The target is a bacterial protein containing a TNase-like domain. Its binding site spans several strands and the neighboring helices and loops.

Target sequence: MIGAVIMCLVVAASDADTVRCADGRRVRLAGISALERDGSCNSRPYCPAMRHKQAQPIAARLTLGRTIAFRVVGKSYDRDVGENKALRCALVQSGAAVEWPRYMRRYRLRGCGR

Starting antibody Fv: VH: EVQLVESGGGLIQPGGSLRLSCAASGFDLEDYQMSWVRQAPGKGLEWVSVIAEFGIISYADSVKGRFTISRDNSKNTLYLQMSSLRAEDTAVYYCARLDFSPIAYWGQGTMVTVSS VL: DIQMTQSPFTLSASVGDRVTITCRASQSIYRFVNWYQQKPGKAPKLLIYATSYLDSGVPSRFSGSESGTDFTLTISSLQPEDFATYYCQQRAILRYTFGQGTKVEIK

Structure prediction before any mutation:
């Protein structure tokens, strides 16, 4: 449901831009892109240099076992697209993900600078 | 750099009220889960309350109904309004930023003493 | 509230000893317990997150494990800087309940 705030107890970080909640829900992080396991990037030219092997553990450290609030801003296949600025910016600052300008604009997200 | 500075502690009689403040710098409070944690003299850490993203709030049972957590985003300041204070509320009160790391940033604490 | 019960409350040990601290949750919780170290006059320092993952810069002599509602912090060979109080903390719901603490003292 777009506009709703959901509470996600994160039980898995499948990659640096997607988490799974204890209730079975999958949340794709709004406005960012991380490399796939095979190194592919669907957000060209906005692709991080950090490979999945390095990025996924960073995302796990940031999210695993936490209850995180997300505002649902969209849906991507079987995932809710969820916004949380602190988490998005932590991942961008670590190099695990990059901001994807089209979706930053689409979801009206504030960038990580001040 | 991230900094958290608590203030407003002091000596108060049972049944009294006190407001604690936590001035934050280096980040916007509204983007993070912010918590109060207390530690009575010679005792362990006790979580008190959290205010999360989007204004979601939770309290420990020991303080529910007596304490109110809030924030003023324009002043980047976290508050704990304490009322109906009891001797067992005597503690150092810490402000903590709950980053997407476990509790990563703590203030130095402010002492609250509840005594007749 | 979920209670986290630590044992022992105080532990006397010598440098080089293997130290084990246990934390039991009062209810079945999802598998996420953090461990913190606190020295007198200092704020707590994170050691282990999500039950078994070491935080950055934490020596490998620290480890965490679980069995059901029992969570264990182990120090494989105690060092002089490890004399401190250790706390477990649960984060499975939007509550951050700490255990009572375990003070590790020099024997």
């Amino acid at each position: 449901m777009i506009g709703a705030v959901i509470m996600c107890l994160v039980v898995a970080a499948s990659d640096a831009d997607t988490v799974r909640c204890a209730d079975g829900r999958r949340v794709r992080l709004a406005g960012i892109s991380a490399l796939e396991r095979d190194g592919s990037c669907n957000s060209r030219p906005y692709c991080p240099a950090m490979r999945h092997k390095q990025a996924q553990p960073i995302a796990a450290r940031l999210t695993l076992g936490r209850t995180i609030a997300f505002r649902v801003v969209g849906k991507s296949y079987d995932r809710d697209v969820g916004e949380n600025k602190a988490l998005r910016c932590a991942l961008v600052q670590s190099g695990a993900a990059v901001e994807w300008p089209r979706y930053m604009r689409r979801y009206r997200l504030r960038g990580c600078g001040r | 750099e991230v900094q958290l500075v608590e203030s407003g502690g002091g000596l108060i009689q049972p049944g009294g009220s006190l407001r604690l403040s936590c001035a934050a710098s280096g980040f916007d409070l509204e983007d993070y889960q912010m918590s109060w944690v207390r530690q009575a003299p010679g005792k362990g850490l006790e979580w008190v309350s959290v205010i999360a993203e989007f204004g979601i709030i939770s309290y420990a049972d020991s303080v529910k109904g007596r304490f109110t957590i809030s924030r003023d985003n324009s002043k980047n300041t976290l508050y704990l309004q304490m009322s109906s204070l009891r001797a067992e509320d005597t503690a150092v009160y810490y402000c903590a930023r709950l980053d997407f790391s476990p509790i990563a940033y703590w203030g130095q604490g402010t002492m609250v003493t509840v005594s007749s | 509230d979920i209670q986290m019960t630590q044992s022992p409350f105080t532990l006397s040990a010598s440098v080089g000893d293997r130290v084990t601290i246990t934390c039991r949750a009062s209810q079945s919780i999802y598998r996420f317990v953090n461990w913190y170290q606190q020295k007198p006059g200092k704020a707590p320092k994170l050691l282990i997150y999500a039950t078994s993952y070491l935080d950055s810069g934490v020596p490998s002599r620290f480890s965490g494990s679980e069995s059901g509602t029992d969570f264990t912090l182990t120090i494989s060979s105690l060092q002089p800087e490890d004399f401190a109080t250790y706390y477990c903390q649960q984060r499975a719901i939007l509550r951050y309940t700490f255990g009572q603490g375990t003070k590790v003292e020099i024997k």

H: and L: mark the binder's heavy and light chains, and unprefixed residues belong to the target. Numbering runs sequentially along each chain. All structures and binding outcomes are computed predictions, not measurements.

Problem: H:F100 in CDR-H3 rests against L62, R66, I68, A86 and L87, and L:L94 touches M7. Is H:F100E+L:L94V worth synthesizing for tighter binding?

Solution: No, it is predicted to bind far worse. No reliable binding pose emerges. Placing a charge in a largely hydrophobic pocket is a plausible cause, though neither mutation is isolated.

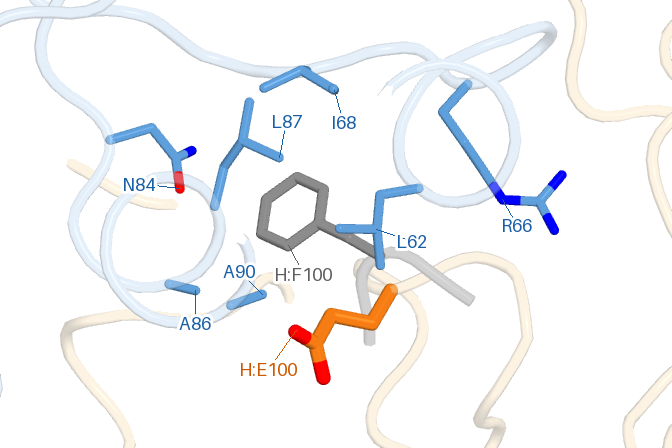
H:F100E near L62, R66, I68, A86 and L87, with the old side chain gray, the new orange and target residues blue. In every panel, a dashed line is a polar contact in that particular model; the discussion ignores those that don't recur across predictions.

Problem: L:R91 in CDR-L3 lies against R66, which is also positive. Is L:R91N an improvement or a regression?

Solution: A predicted improvement, which becomes the parent sequence for the next trial. Asparagine hydrogen-bonds to T67 and the G65 backbone, while H:F100 and H:S101 gain bonds to the T67 backbone. These bonds and reduced repulsion probably outweigh some lost packing.

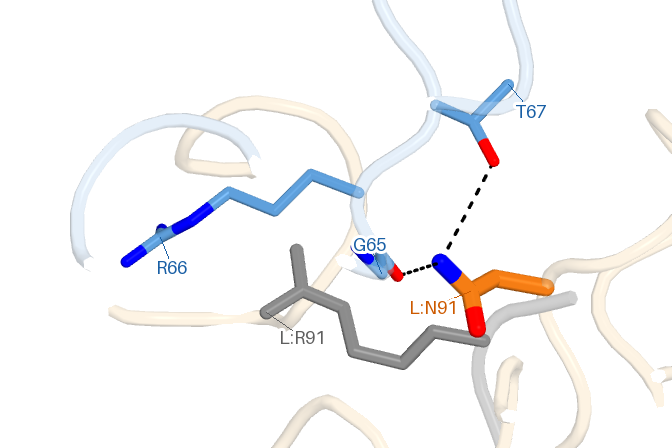
L:R91N beside G65, R66 and T67.

Problem: H:P102 in CDR-H3 contacts R66, and L:Y96 in CDR-L3 grazes M7 and T67. How does H:P102L+L:Y96F affect affinity?

Solution: Predicted affinity decreases. Leucine still meets R66, but L:F96 has no stable contact, and H:F100 loses its backbone bond to T67. Either mutation could be responsible.

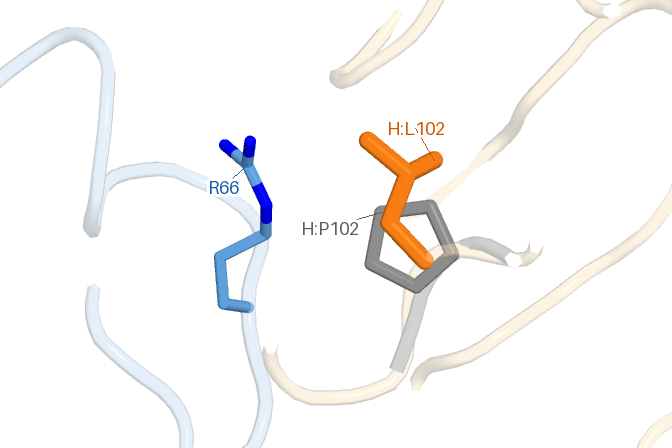
H:P102L beside R66.

Problem: H:D31 in CDR-H1 forms a salt bridge with K85, and H:S101 hydrogen-bonds to the T67 backbone. Is H:D31Y+H:S101T worth synthesizing?

Solution: No, expected binding is far worse, and the complex cannot be modelled reliably. Losing the salt bridge or crowding CDR-H3 might explain this.

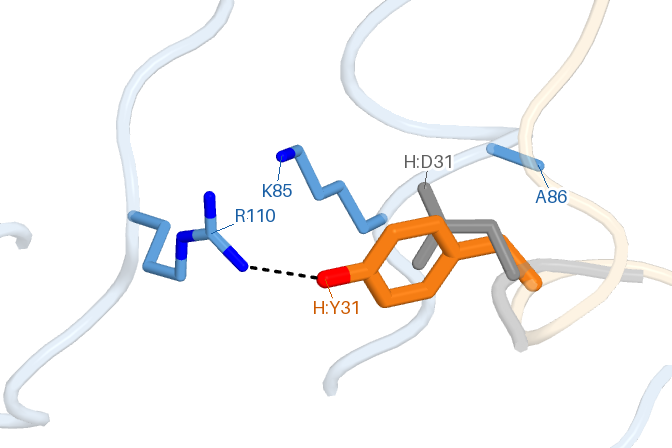
H:D31Y near K85, A86 and R110.

Problem: H:Y32 in CDR-H1 rests on A86, and L:R31 in CDR-L1 brushes L64. Is H:Y32D+L:R31F an improvement or a regression?

Solution: A large predicted regression. L:F31 reaches V11, L64 and G65, but H:D32 disengages and the H:D31 salt bridge disappears. The heavy-chain losses may outweigh the new packing.

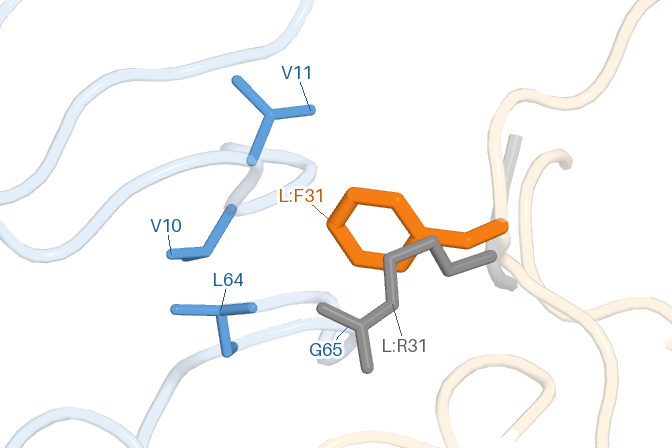
L:R31F near V10, V11, L64 and G65.

Problem: H:P102 sits against R66, and L:R31 skims L64. What does H:P102L+L:R31I do to affinity?

Solution: Predicted affinity increases greatly, and both mutations join the parent sequence. Leucine keeps the R66 contact, isoleucine grazes G65, and some hydrogen bonds elsewhere vanish. The contacts do not explain the gain.

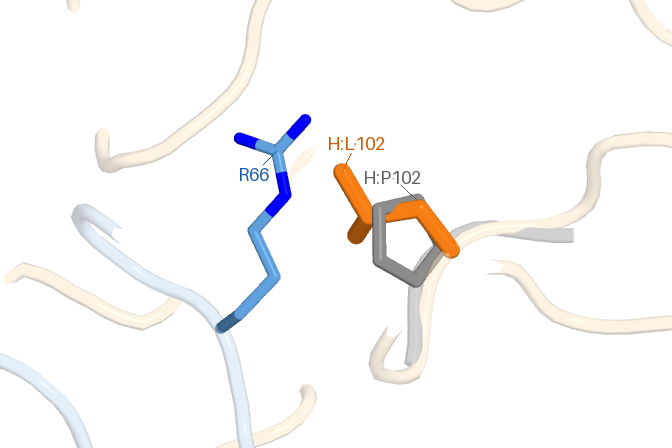
H:P102L next to R66.

Problem: H:Y32 touches A86, while H:F54 in CDR-H2 covers V5, A69, F70 and R71. Is H:Y32F+H:F54A worth making?

Solution: No, it is predicted to bind far worse. H:F32 still touches A86, but alanine reaches only V5. Uncovering the strand surface is the likelier cause.

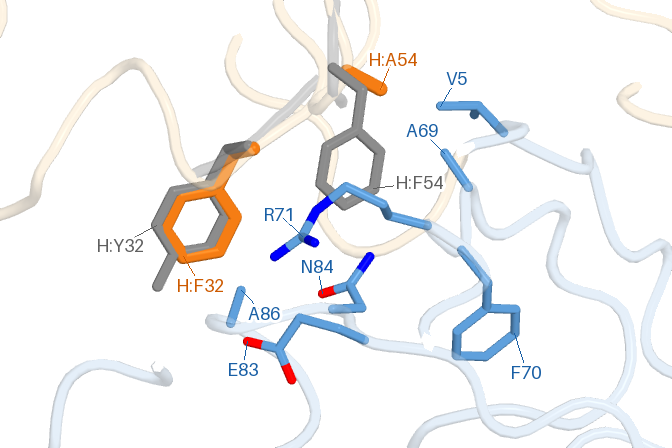
H:F54A+H:Y32F near V5, A69, F70, R71 and A86.

Problem: In CDR-L1, L:I31 grazes G65, and L:F32 lies across L9, V10, V11 and G65. Is L:I31L+L:F32L an improvement or a regression?

Solution: A predicted regression. L:L31 makes no lasting contact, and L:L32 retains only G65. Leucine probably cannot span this hydrophobic patch as the ring does.

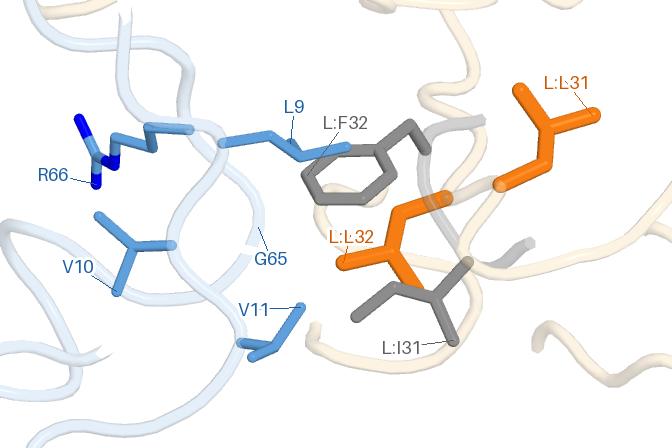
L:F32L+L:I31L near L9, V10, V11 and G65.

Problem: H:E53 in CDR-H2 touches A69 and hydrogen-bonds to N84, while L:F32 covers L9 through V11 and G65. How does H:E53V+L:F32I affect affinity?

Solution: Computed affinity decreases sharply. Valine only brushes A69 and N84, and isoleucine loses V10 and V11. Both the missing hydrogen bond and the reduced packing may contribute.

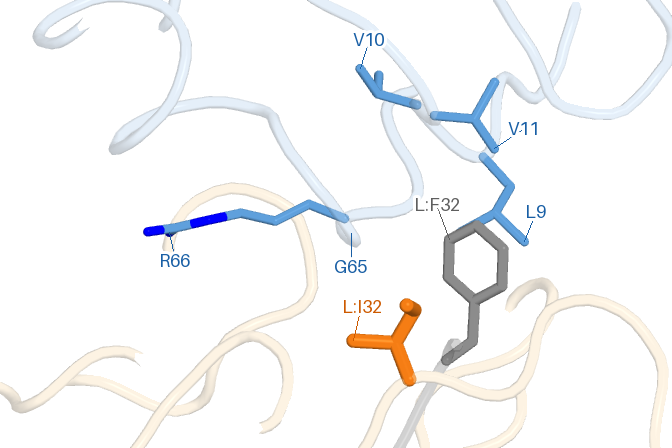
L:F32I near L9, V10, V11 and G65.

Problem: H:D31 pairs with K85, and H:D99 in CDR-H3 just reaches R66. Is H:D31I+H:D99E worth synthesizing?

Solution: Probably not, as predicted binding looks unchanged. Isoleucine rests on K85 and A86, and glutamate still only grazes R66. The new packing may offset the salt bridges lost here and at H:D28 and H:E30. The parent sequence stays.

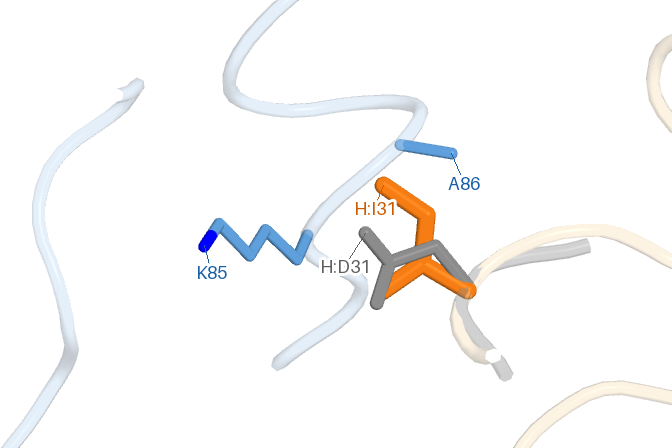
H:D31I beside K85 and A86.

Problem: H:F54 lies over V5, A69, F70 and R71. Is H:F54I an improvement or a regression?

Solution: A large predicted regression. Isoleucine touches the same residues, so the contacts alone do not explain it. A broad, flat ring may fit these strands better than a smaller aliphatic group.

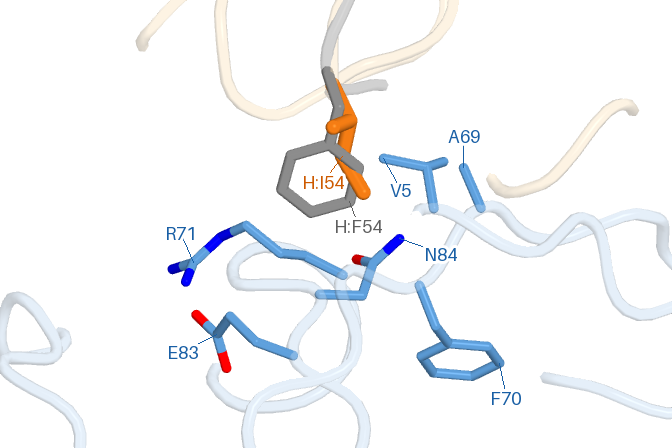
H:F54I near V5, A69, F70 and R71.

Problem: L:A92 in CDR-L3 lightly contacts L9. What does L:A92F do to affinity?

Solution: Predicted affinity decreases, although phenylalanine now sits against L9. The contacts offer no clear reason, but the added bulk might strain the loop beside L:N91.

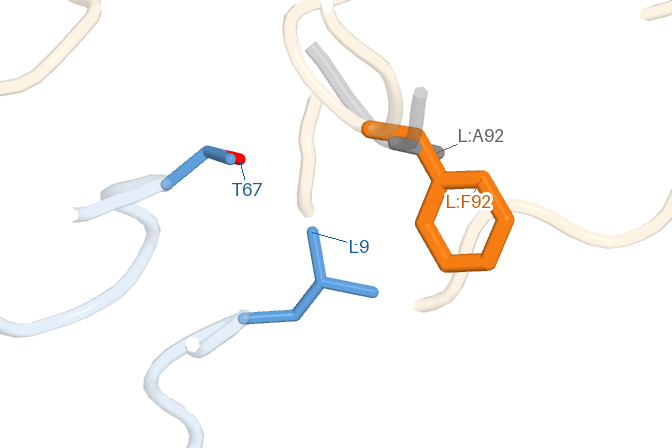
L:A92F near L9 and T67.

Problem: H:D31 forms its salt bridge with K85, and H:I56 in CDR-H2 contacts V5 and M7. Is H:D31Y+H:I56V worth making?

Solution: Yes, likely so. Predicted binding improves, and both mutations enter the parent sequence. Tyrosine lies against K85 and hydrogen-bonds to R110, valine only brushes V5, and H:F54 gains E83. The new contacts may outweigh the lost salt bridges, though neither mutation is isolated. Since tyrosine is tolerated here, H:S101T becomes the likelier cause of their earlier joint setback.

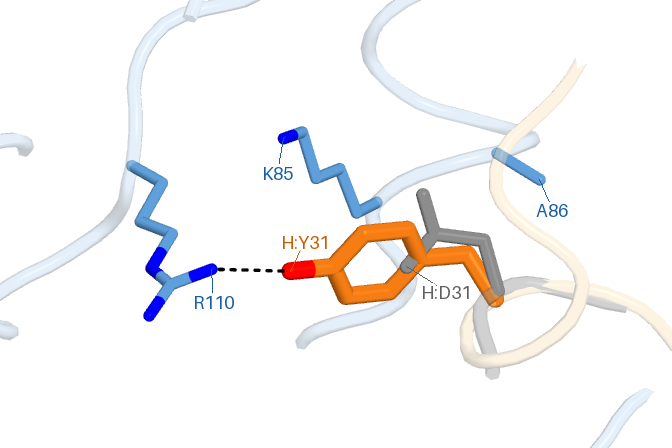
H:D31Y beside K85, A86 and R110.

Problem: L:Y53 in CDR-L2 rests on L64. Is L:Y53R an improvement or a regression?

Solution: Neither. It is predicted to perform on par, and the parent sequence stays. Arginine skims A60, R61 and L64, suggesting a tolerant position at the rim.

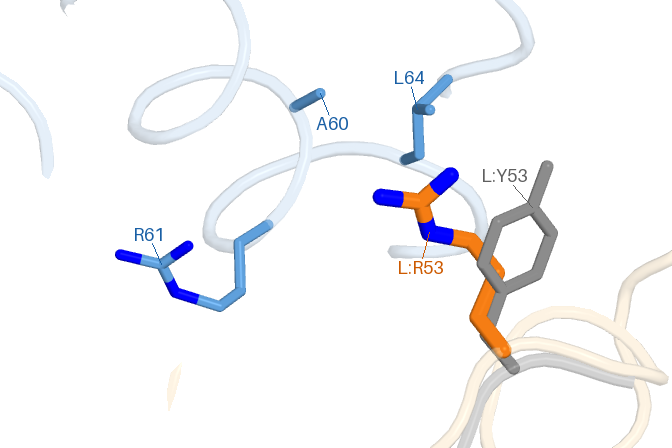
L:Y53R near A60, R61 and L64.

Problem: L:Y96 has only slight contact with T67. How does L:Y96T affect affinity?

Solution: Modelled affinity decreases greatly. Threonine has no stable target contact, and H:F54 loses E83. These small changes hardly explain the drop. Tyrosine may support the binding loops, which would also fit the trial containing L:Y96F.

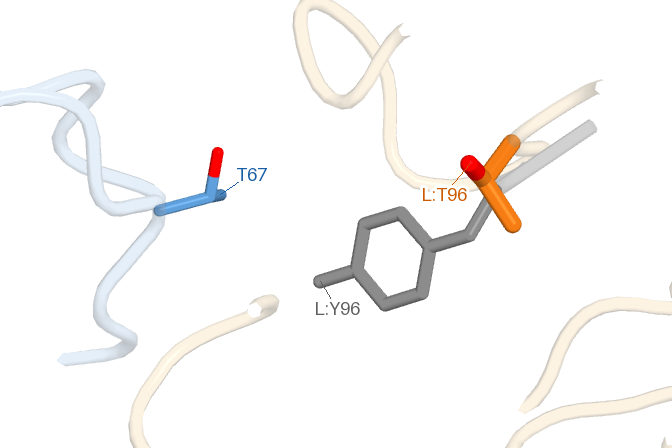
L:Y96T near T67.

Problem: H:S101 touches T67 and hydrogen-bonds to its backbone, while H:L102 leans on R66. Is H:S101T+H:L102I worth synthesizing?

Solution: No, it is expected to bind far worse. Both positions keep their contacts, but H:Q33 loses its bond to the T67 backbone and H:F54 loses E83. Branching near the backbone may distort CDR-H3, consistent with both trials containing H:S101T.

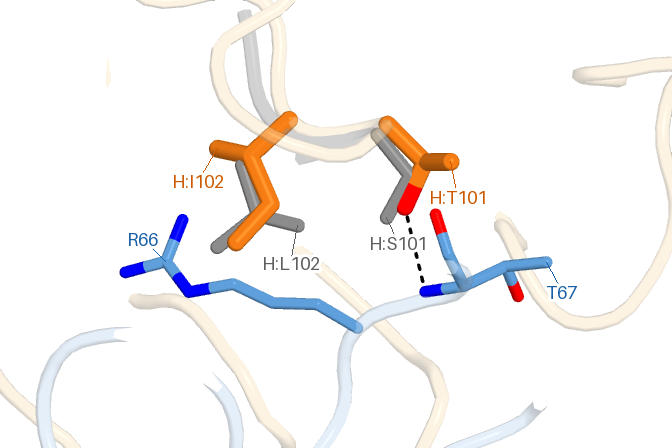
H:S101T+H:L102I beside R66 and T67.

The best design carries H:D31Y+H:I56V+H:P102L+L:R31I+L:R91N. It has a confidently modelled interface and is predicted to bind far better than the start.

Final sequence: VH: EVQLVESGGGLIQPGGSLRLSCAASGFDLEYYQMSWVRQAPGKGLEWVSVIAEFGVISYADSVKGRFTISRDNSKNTLYLQMSSLRAEDTAVYYCARLDFSLIAYWGQGTMVTVSS VL: DIQMTQSPFTLSASVGDRVTITCRASQSIYIFVNWYQQKPGKAPKLLIYATSYLDSGVPSRFSGSESGTDFTLTISSLQPEDFATYYCQQNAILRYTFGQGTKVEIK

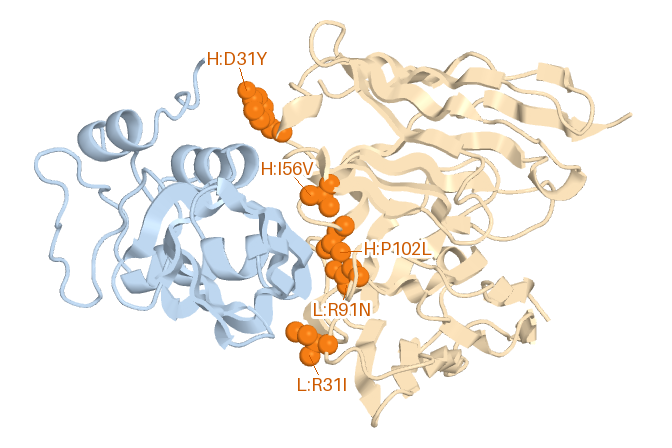
The final complex, with the target pale blue, the binder pale orange and mutated side chains as orange spheres.

The predictions favor a neutral, polar center surrounded by aromatic rings. At the center, L:N91, H:S101 and H:Q33 hydrogen-bond to the strand running from G65 to T67. Around them, H:F100 fills the pocket by I68, A86 and L87, H:F54 covers V5 and A69 through R71, and L:F32 spans L9 through V11. They also favor keeping an aromatic at H:32, the bond from H:E53 to N84, and L:Y96 despite its scant contact. H:L102 with L:I31, and H:Y31 with H:V56, are supported only as pairs.

The predictions discourage a positive charge at L:91 beside R66, smaller replacements for H:F54 or L:Y96, and a bulky ring at L:92. Paired mutations also caution against acids at H:100 or H:32, aliphatic replacements for L:F32, and threonine at H:101. The salt bridges to K85 and R110 appear replaceable.